# Nanobody substitutions at the strands of a YgdI/YgdR-like domain

A binder that settles on exposed β-strands must replace the water around their polar groups with suitable partners while fitting the nonpolar side chains between them. Here that problem was posed by a lipoprotein YgdI/YgdR-like SH3-like domain-containing protein from Oceanospirillales, and the binder was a nanobody. Every binding verdict came from scoring the interface of a predicted structure, so neither structures nor outcomes were measured.

Target sequence: MKPLYLAAIAATVLLTGCASPHIITMKDGRTIATQDAPEMNDDGFYEYETPEGSDASVNGSEVLEINEK

Starting nanobody: QVQLQESGGGLVQAGGSLRLSCAASGRSFSDYYFGWYRQAPGKEREFVATITSLGGTVYADSVKGRFTISRDNAKNTVYLQMNSLKPEDTAVYYCAALHFRITGVVFTKESAYSYWGQGTQVTVSS

Structure prediction before any mutation:
């Protein structure tokens, strides 16, 4: 009954997300790096992950453009 | 590496118009933000306008509605159309470039820009 342990470890690795780095350019001049593609929420904010791994958001009305890195 | 050359400056009466050009040489023109800055005698250089790599624009409050920044990626050229000119617009105008992949900067600040032209004089007479 030992082969199931190896399969469980492999399945755990597959649950991690993929990086998709982007650059958010703000109307006030700021340029923000992300680790993932920013996603608009129901309140009009773009949500993203910082390069340090933290969750962050910006007001979508203050975004000038978003570029894939 | 990008090299920048401004042209189109000159003497114009108040209320008049000028169009400045910034010719860029080097690869990947479409990957750069371009800015216009100006410096009057005895003053610090100030932000005028920026156009992003995707064509987004930001203007200083003092020029909004009068100046228009644009780019022609086929000609590797950035333009500043200046209308309703005032004596206060008298300055040396500089073109600057920033690669879009450089992050953690504020592109309305001159310290963000890596490449600069030599400037072109604009003089607006009253």
């Amino acid at each position: 009954m030992k082969p199931l342990y190896l399969a469980a470890i492999a399945a755990t690795v597959l649950l991690t997300g993929c990086a998709s780095p982007h650059i958010i350019t703000m109307k006030d001049g700021r340029t923000i790096a992300t680790q993932d593609a920013p996603e608009m929420n129901d309140d009009g904010f773009y949500e993203y992950e910082t390069p340090e791994g933290s969750d962050a958001s910006v007001n979508g009305s203050e975004v000038l453009e978003i570029n894939e890195k | 590496q990008v090299q920048l050359q401004e042209s189109g400056g000159g003497l114009v009466q108040a209320g008049g118009s000028l169009r400045l050009s910034c010719a860029a040489s080097g690869r990947s023109f479409s990957d750069y933000y371009f800015g216009w800055y100006r410096q009057a005698p005895g003053k610090e250089r100030e932000f005028v306008a920026t156009i992003t790599s995707l064509g987004g624009t930001v203007y200083a409050d003092s020029v909004k509605g009068r100046f228009t920044i644009s780019r022609d990626n086929a000609k590797n050229t950035v333009y500043l159309q200046m209308n309703s000119l005032k004596p206060e617009d008298t300055a040396v105008y500089y073109c600057a470039a920033l690669h879009f992949r450089i992050t953690g900067v504020v592109f309305t600040k001159e310290s963000a820009y890596s490449y600069w032209g030599q400037g072109t004089q604009v003089t607006v007479s009253s």

Numbering ran sequentially along each chain, without an antibody scheme. At the start, CDR3 made backbone hydrogen bonds with target Gly29 and Thr31, CDR2 met target Glu65 and Asn67, and CDR1 reached target Thr25. Each nanobody mutant was made from and compared with the reference, the best design up to that point.

## 1. Phenylalanine 107 to leucine

Changing phenylalanine 107 to leucine in CDR3 was predicted to be beneficial. The residue kept its backbone hydrogen bond and packing with target Gly29 but shifted from target Thr25 to Thr31. Binder Tyr33 and Val106 lost interactions, so the contacts did not clearly explain the gain. This mutant became the reference.

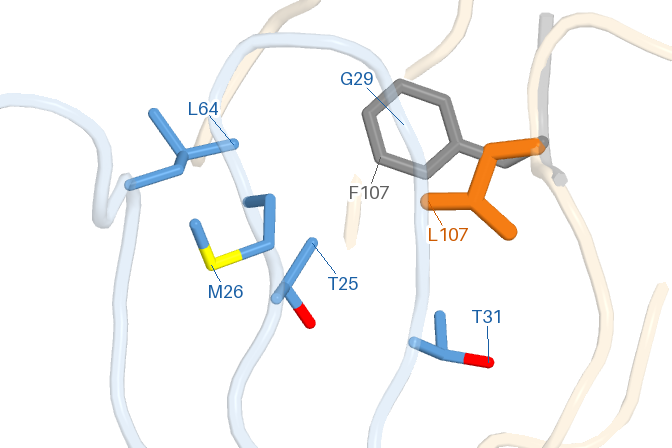
Phenylalanine 107 (gray) to leucine (orange), with target residues including Thr25, Gly29 and Thr31 in blue. Each close-up shows one of several predicted models, with close polar atoms joined by dashes; some don't hold up in repeat predictions, and the text doesn't count them.

## 2. Serine 53 to leucine

The calculation favored serine 53 to leucine in CDR2, and the substitution was carried forward. Serine had only grazed target Asn67. Now the backbones of binder Leu53 and Leu54 hydrogen-bonded to target Glu65, and binder Tyr33 regained its bond to target Thr25. Leucine may have helped by positioning the loop's amides toward the carboxylate.

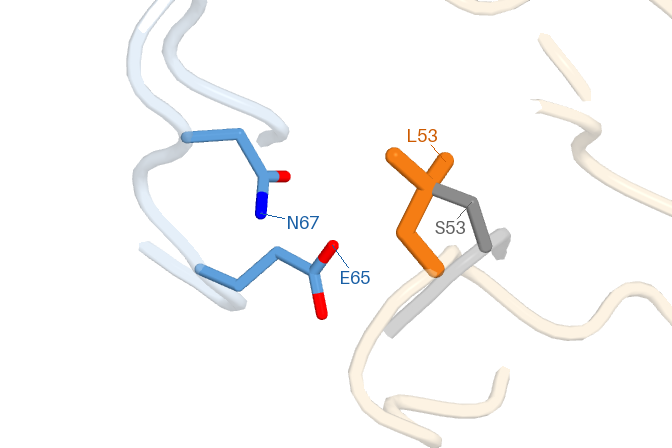
Serine 53 to leucine, beside target Glu65 and Asn67.

## 3. Valine 106 to proline

The valine 106 to proline mutant, in CDR3, was predicted to bind worse. Valine had lightly brushed target Asp28, Gly29 and Arg30. Proline rested against that arginine, but binder Gly104 and Val105 lost their backbone pairing with target Thr31. The rigid ring probably distorted this stretch of the loop.

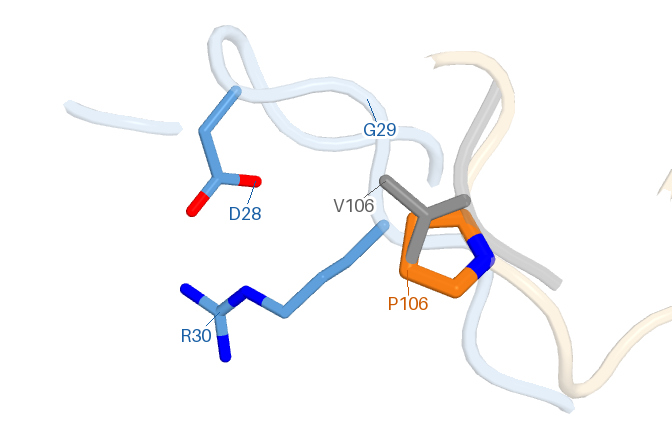
Valine 106 to proline, near target Asp28, Gly29 and Arg30.

## 4. Leucine 53 to tyrosine

Leucine 53 to tyrosine was strongly disfavored by the calculation. Tyrosine lay against target Asn67, but the backbone bonds from binder positions 53 and 54 to target Glu65 disappeared, as did the bond from binder Tyr33 to target Thr25. The new packing apparently could not compensate.

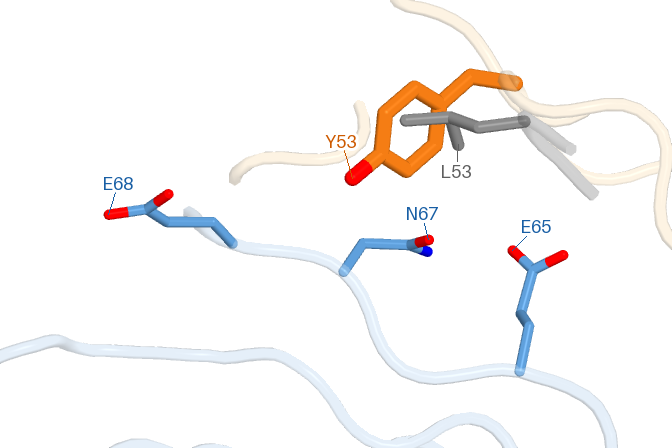
Leucine 53 to tyrosine, with target Glu65, Asn67 and Glu68.

## 5. Valine 106 to alanine

Shortening valine 106 to alanine was predicted to be highly deleterious. Both residues only skimmed the target around Gly29 and Arg30, and alanine lost merely a faint contact with target Asp28. These contacts did not account for so large an effect.

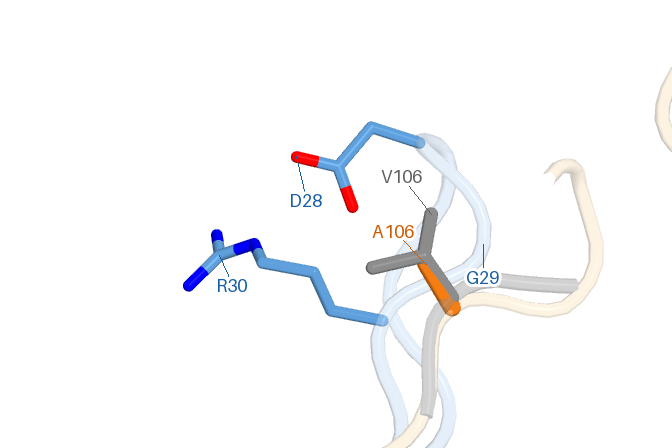
Valine 106 to alanine, beside target Asp28, Gly29 and Arg30.

## 6. Threonine 52 to valine

In CDR2, threonine 52 to valine was predicted to be roughly neutral, and threonine was retained. Replacing the hydroxyl with a methyl removed a hydrogen bond to target Glu65 but added packing with target Leu64. Binder Leu53 also met target Asn67, and the backbone of binder Gly56 bonded to target Glu65, plausibly balancing the loss.

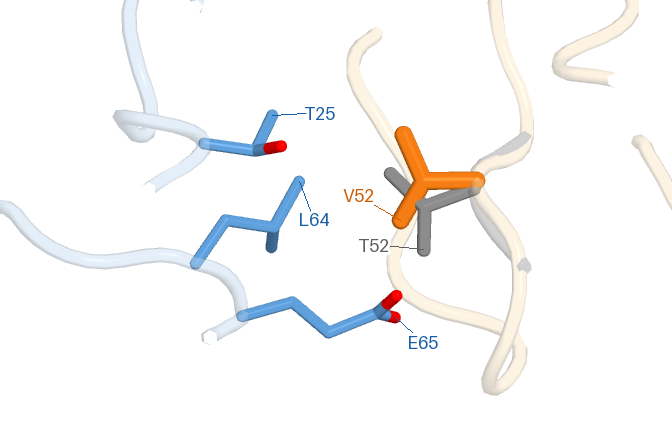
Threonine 52 to valine, with target Thr25, Leu64 and Glu65.

## 7. Leucine 53 to histidine

With leucine 53 changed to histidine, the nanobody was predicted to bind far worse. Leucine's backbone had bonded to target Glu65, but the mutant could not be placed reliably on the target, leaving its contacts unknown.

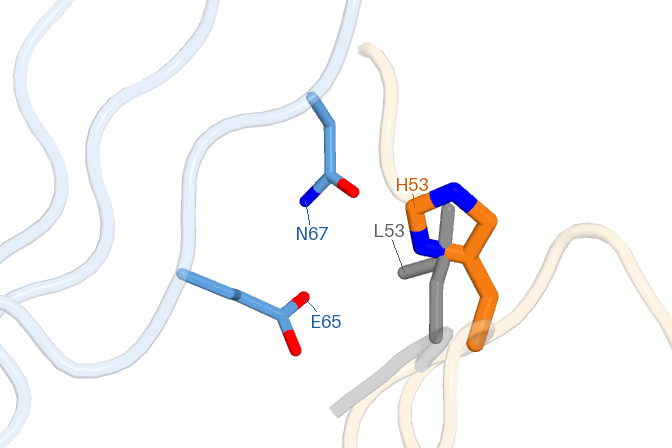
Leucine 53 to histidine, with target Glu65 and Asn67.

## 8. Valine 58 to isoleucine

The valine 58 to isoleucine mutant, in CDR2, was predicted to bind better and became the reference. Valine had scarcely reached target Lys27 and Leu64, whereas isoleucine settled against that leucine. Its extra carbon likely closed a gap between nonpolar surfaces.

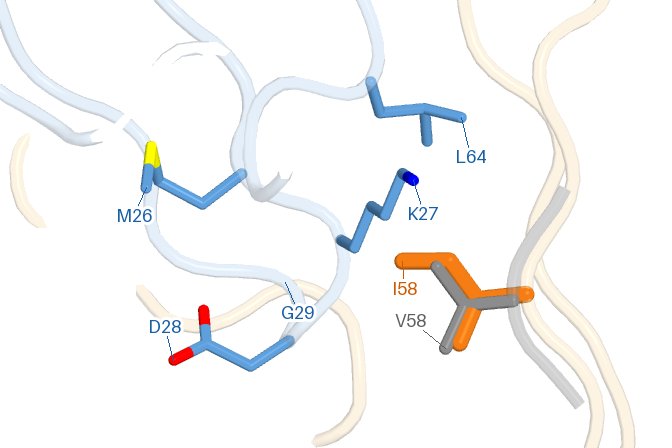
Valine 58 to isoleucine, near target Lys27, Gly29 and Leu64.

## 9. Leucine 53 to histidine alongside Ile58

Leucine 53 to histidine, made in the reference carrying Ile58, was predicted to be strongly deleterious. Histidine leaned on target Asn67, while binder positions 53 and 54 lost their backbone bonds to target Glu65, much as with tyrosine. Binder Val106 also lost packing with target Gly29.

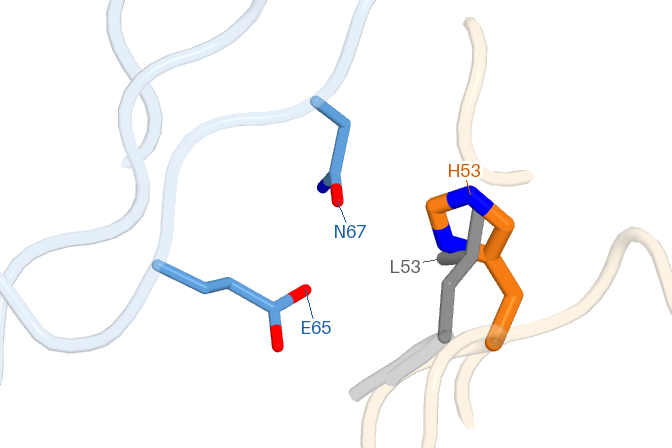
Leucine 53 to histidine, beside target Glu65 and Asn67.

## 10. Leucine 53 to threonine

The calculation disfavored leucine 53 to threonine. The small polar residue hydrogen-bonded to target Asn67, but neither its backbone nor that of binder Leu54 still bonded to target Glu65. Excess bulk therefore seemed an incomplete explanation for this position's sensitivity.

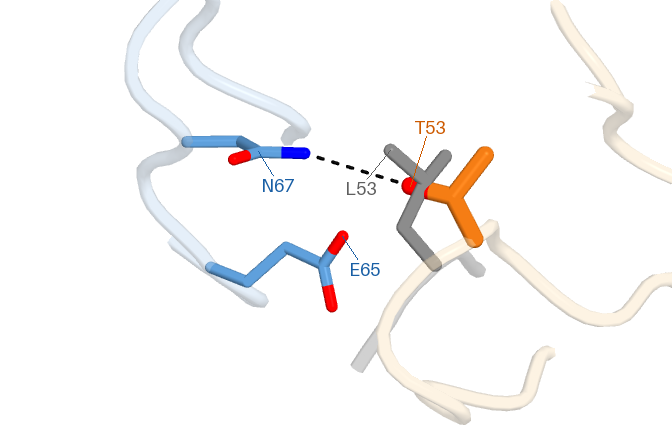
Leucine 53 to threonine, near target Glu65 and Asn67.

## 11. Leucine 107 to asparagine

Converting leucine 107 to asparagine was predicted to be deleterious. The backbone bond and packing with target Gly29 survived, but packing with target Thr31 was lost. Although binder Tyr33 and Thr52 gained contacts, the polar amide probably covered the target threonine less well than leucine's similarly sized hydrocarbon.

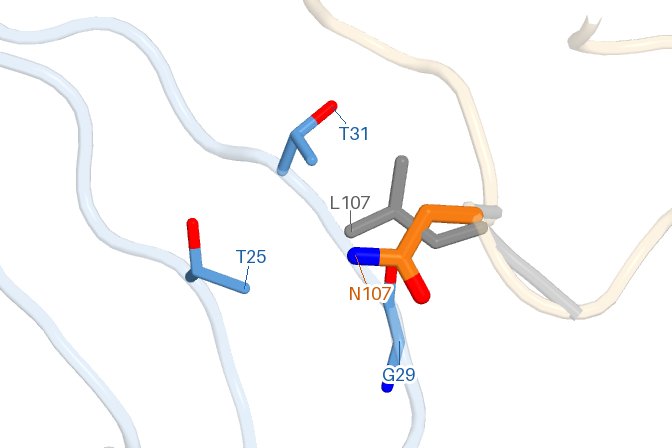
Leucine 107 to asparagine, with target Thr25, Gly29 and Thr31.

## 12. Leucine 53 to phenylalanine

The leucine 53 to phenylalanine mutant was predicted to bind worse. The ring spread across target Ile23, Asn67 and Lys69, yet binder positions 53 and 54 gave up their backbone bonds to target Glu65. Broader packing appeared to be worth less than that polar anchor.

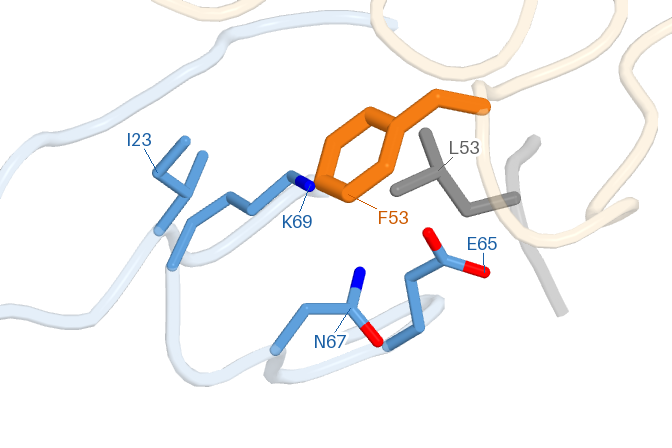
Leucine 53 to phenylalanine, with target Ile23, Glu65, Asn67 and Lys69.

## 13. Leucine 54 to isoleucine

Leucine 54 to isoleucine, in CDR2, was disfavored by the calculation. The isomer still touched target Glu65 but no longer lay against target Asn67, and both it and binder Leu53 lost their backbone bonds to the glutamate. Branching closer to the main chain may have shifted the loop.

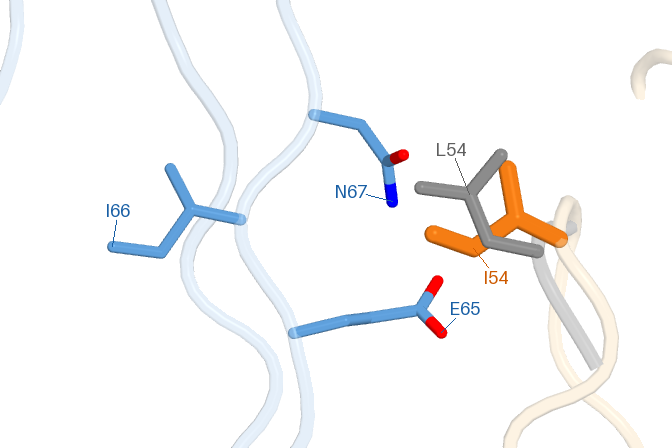
Leucine 54 to isoleucine, beside target Glu65, Ile66 and Asn67.

## 14. Leucine 107 to glutamine

Changing leucine 107 to glutamine gave a mutant predicted to bind far worse. Leucine had covered target Gly29 and Thr31, but no trustworthy arrangement emerged for the mutant complex. A penalty for polarity would fit the asparagine result, though no contacts could confirm it.

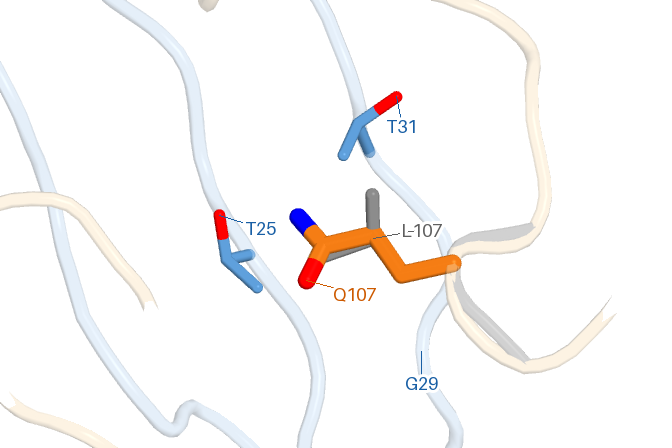
Leucine 107 to glutamine, with target Thr25, Gly29 and Thr31.

## 15. Isoleucine 58 to methionine

Isoleucine 58 to methionine was predicted to be deleterious. Methionine preserved the contact with target Leu64 and also reached target Gly29, so lost packing was not an evident cause. Its flexible chain may have fitted less snugly.

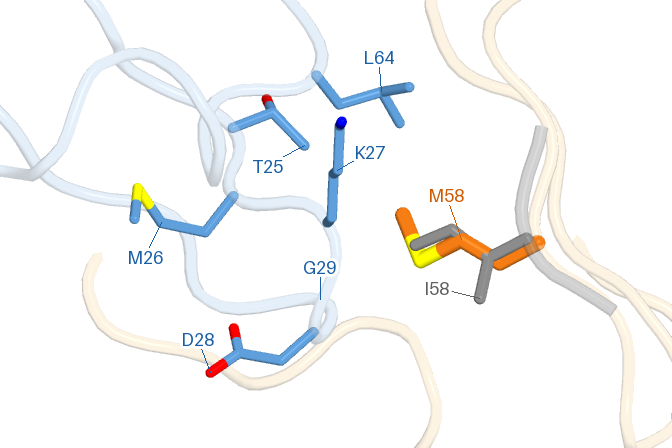
Isoleucine 58 to methionine, near target Lys27, Gly29 and Leu64.

## 16. Threonine 108 to histidine

The calculation disfavored threonine 108 to histidine in CDR3. Threonine had hardly contacted target Asp28, whereas histidine hydrogen-bonded to its backbone. Binder Val105 gained packing with target Thr31 as binder Val106 lost it with target Gly29, a mixed exchange that left the outcome unexplained.

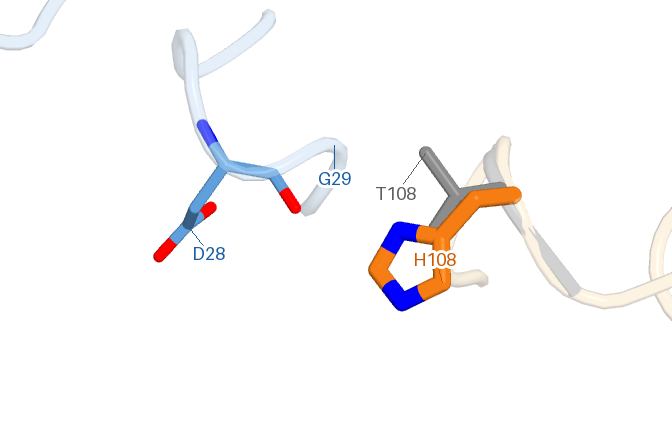
Threonine 108 to histidine, beside target Asp28 and Gly29.

## The best design and the target's preferences

Mutant 8 ranked best overall and was predicted to bind far better than the start, with a confidently modelled interface. It combined phenylalanine 107 to leucine, serine 53 to leucine and valine 58 to isoleucine.

Final nanobody: QVQLQESGGGLVQAGGSLRLSCAASGRSFSDYYFGWYRQAPGKEREFVATITLLGGTIYADSVKGRFTISRDNAKNTVYLQMNSLKPEDTAVYYCAALHFRITGVVLTKESAYSYWGQGTQVTVSS

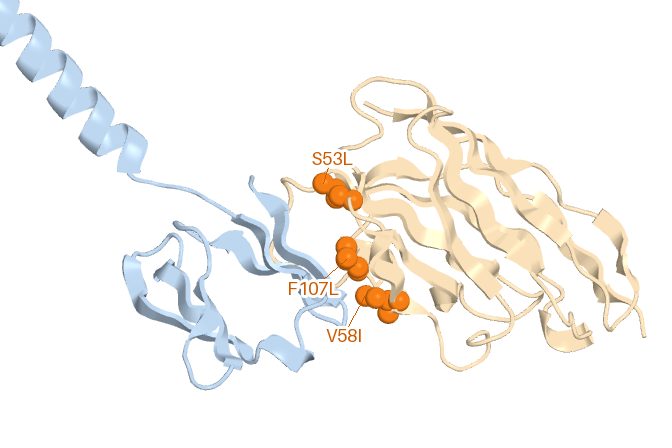
The final complex, with the target pale blue, the binder pale orange and side chains that differ from the start as orange spheres.

The predictions favored backbone hydrogen bonds supported by well-fitted aliphatic side chains. In CDR2, that meant leucines at 53 and 54 with their backbones bonded to target Glu65, isoleucine at 58 against target Leu64, and either threonine or valine at 52. In CDR3, it meant Gly104 and Val105 paired with target Thr31, valine at 106, and leucine at 107 over target Gly29 and Thr31. Binder Tyr33, Phe100, Arg101 and Thr103 completed the interface but were never varied.

The calculation disfavored aromatic or small polar residues at binder position 53, isoleucine at 54, methionine at 58, proline or alanine at 106, amides at 107 and histidine at 108. Above all, it favored preserving the backbone bonds to target Glu65 and Thr31 over adding side-chain contacts at their expense.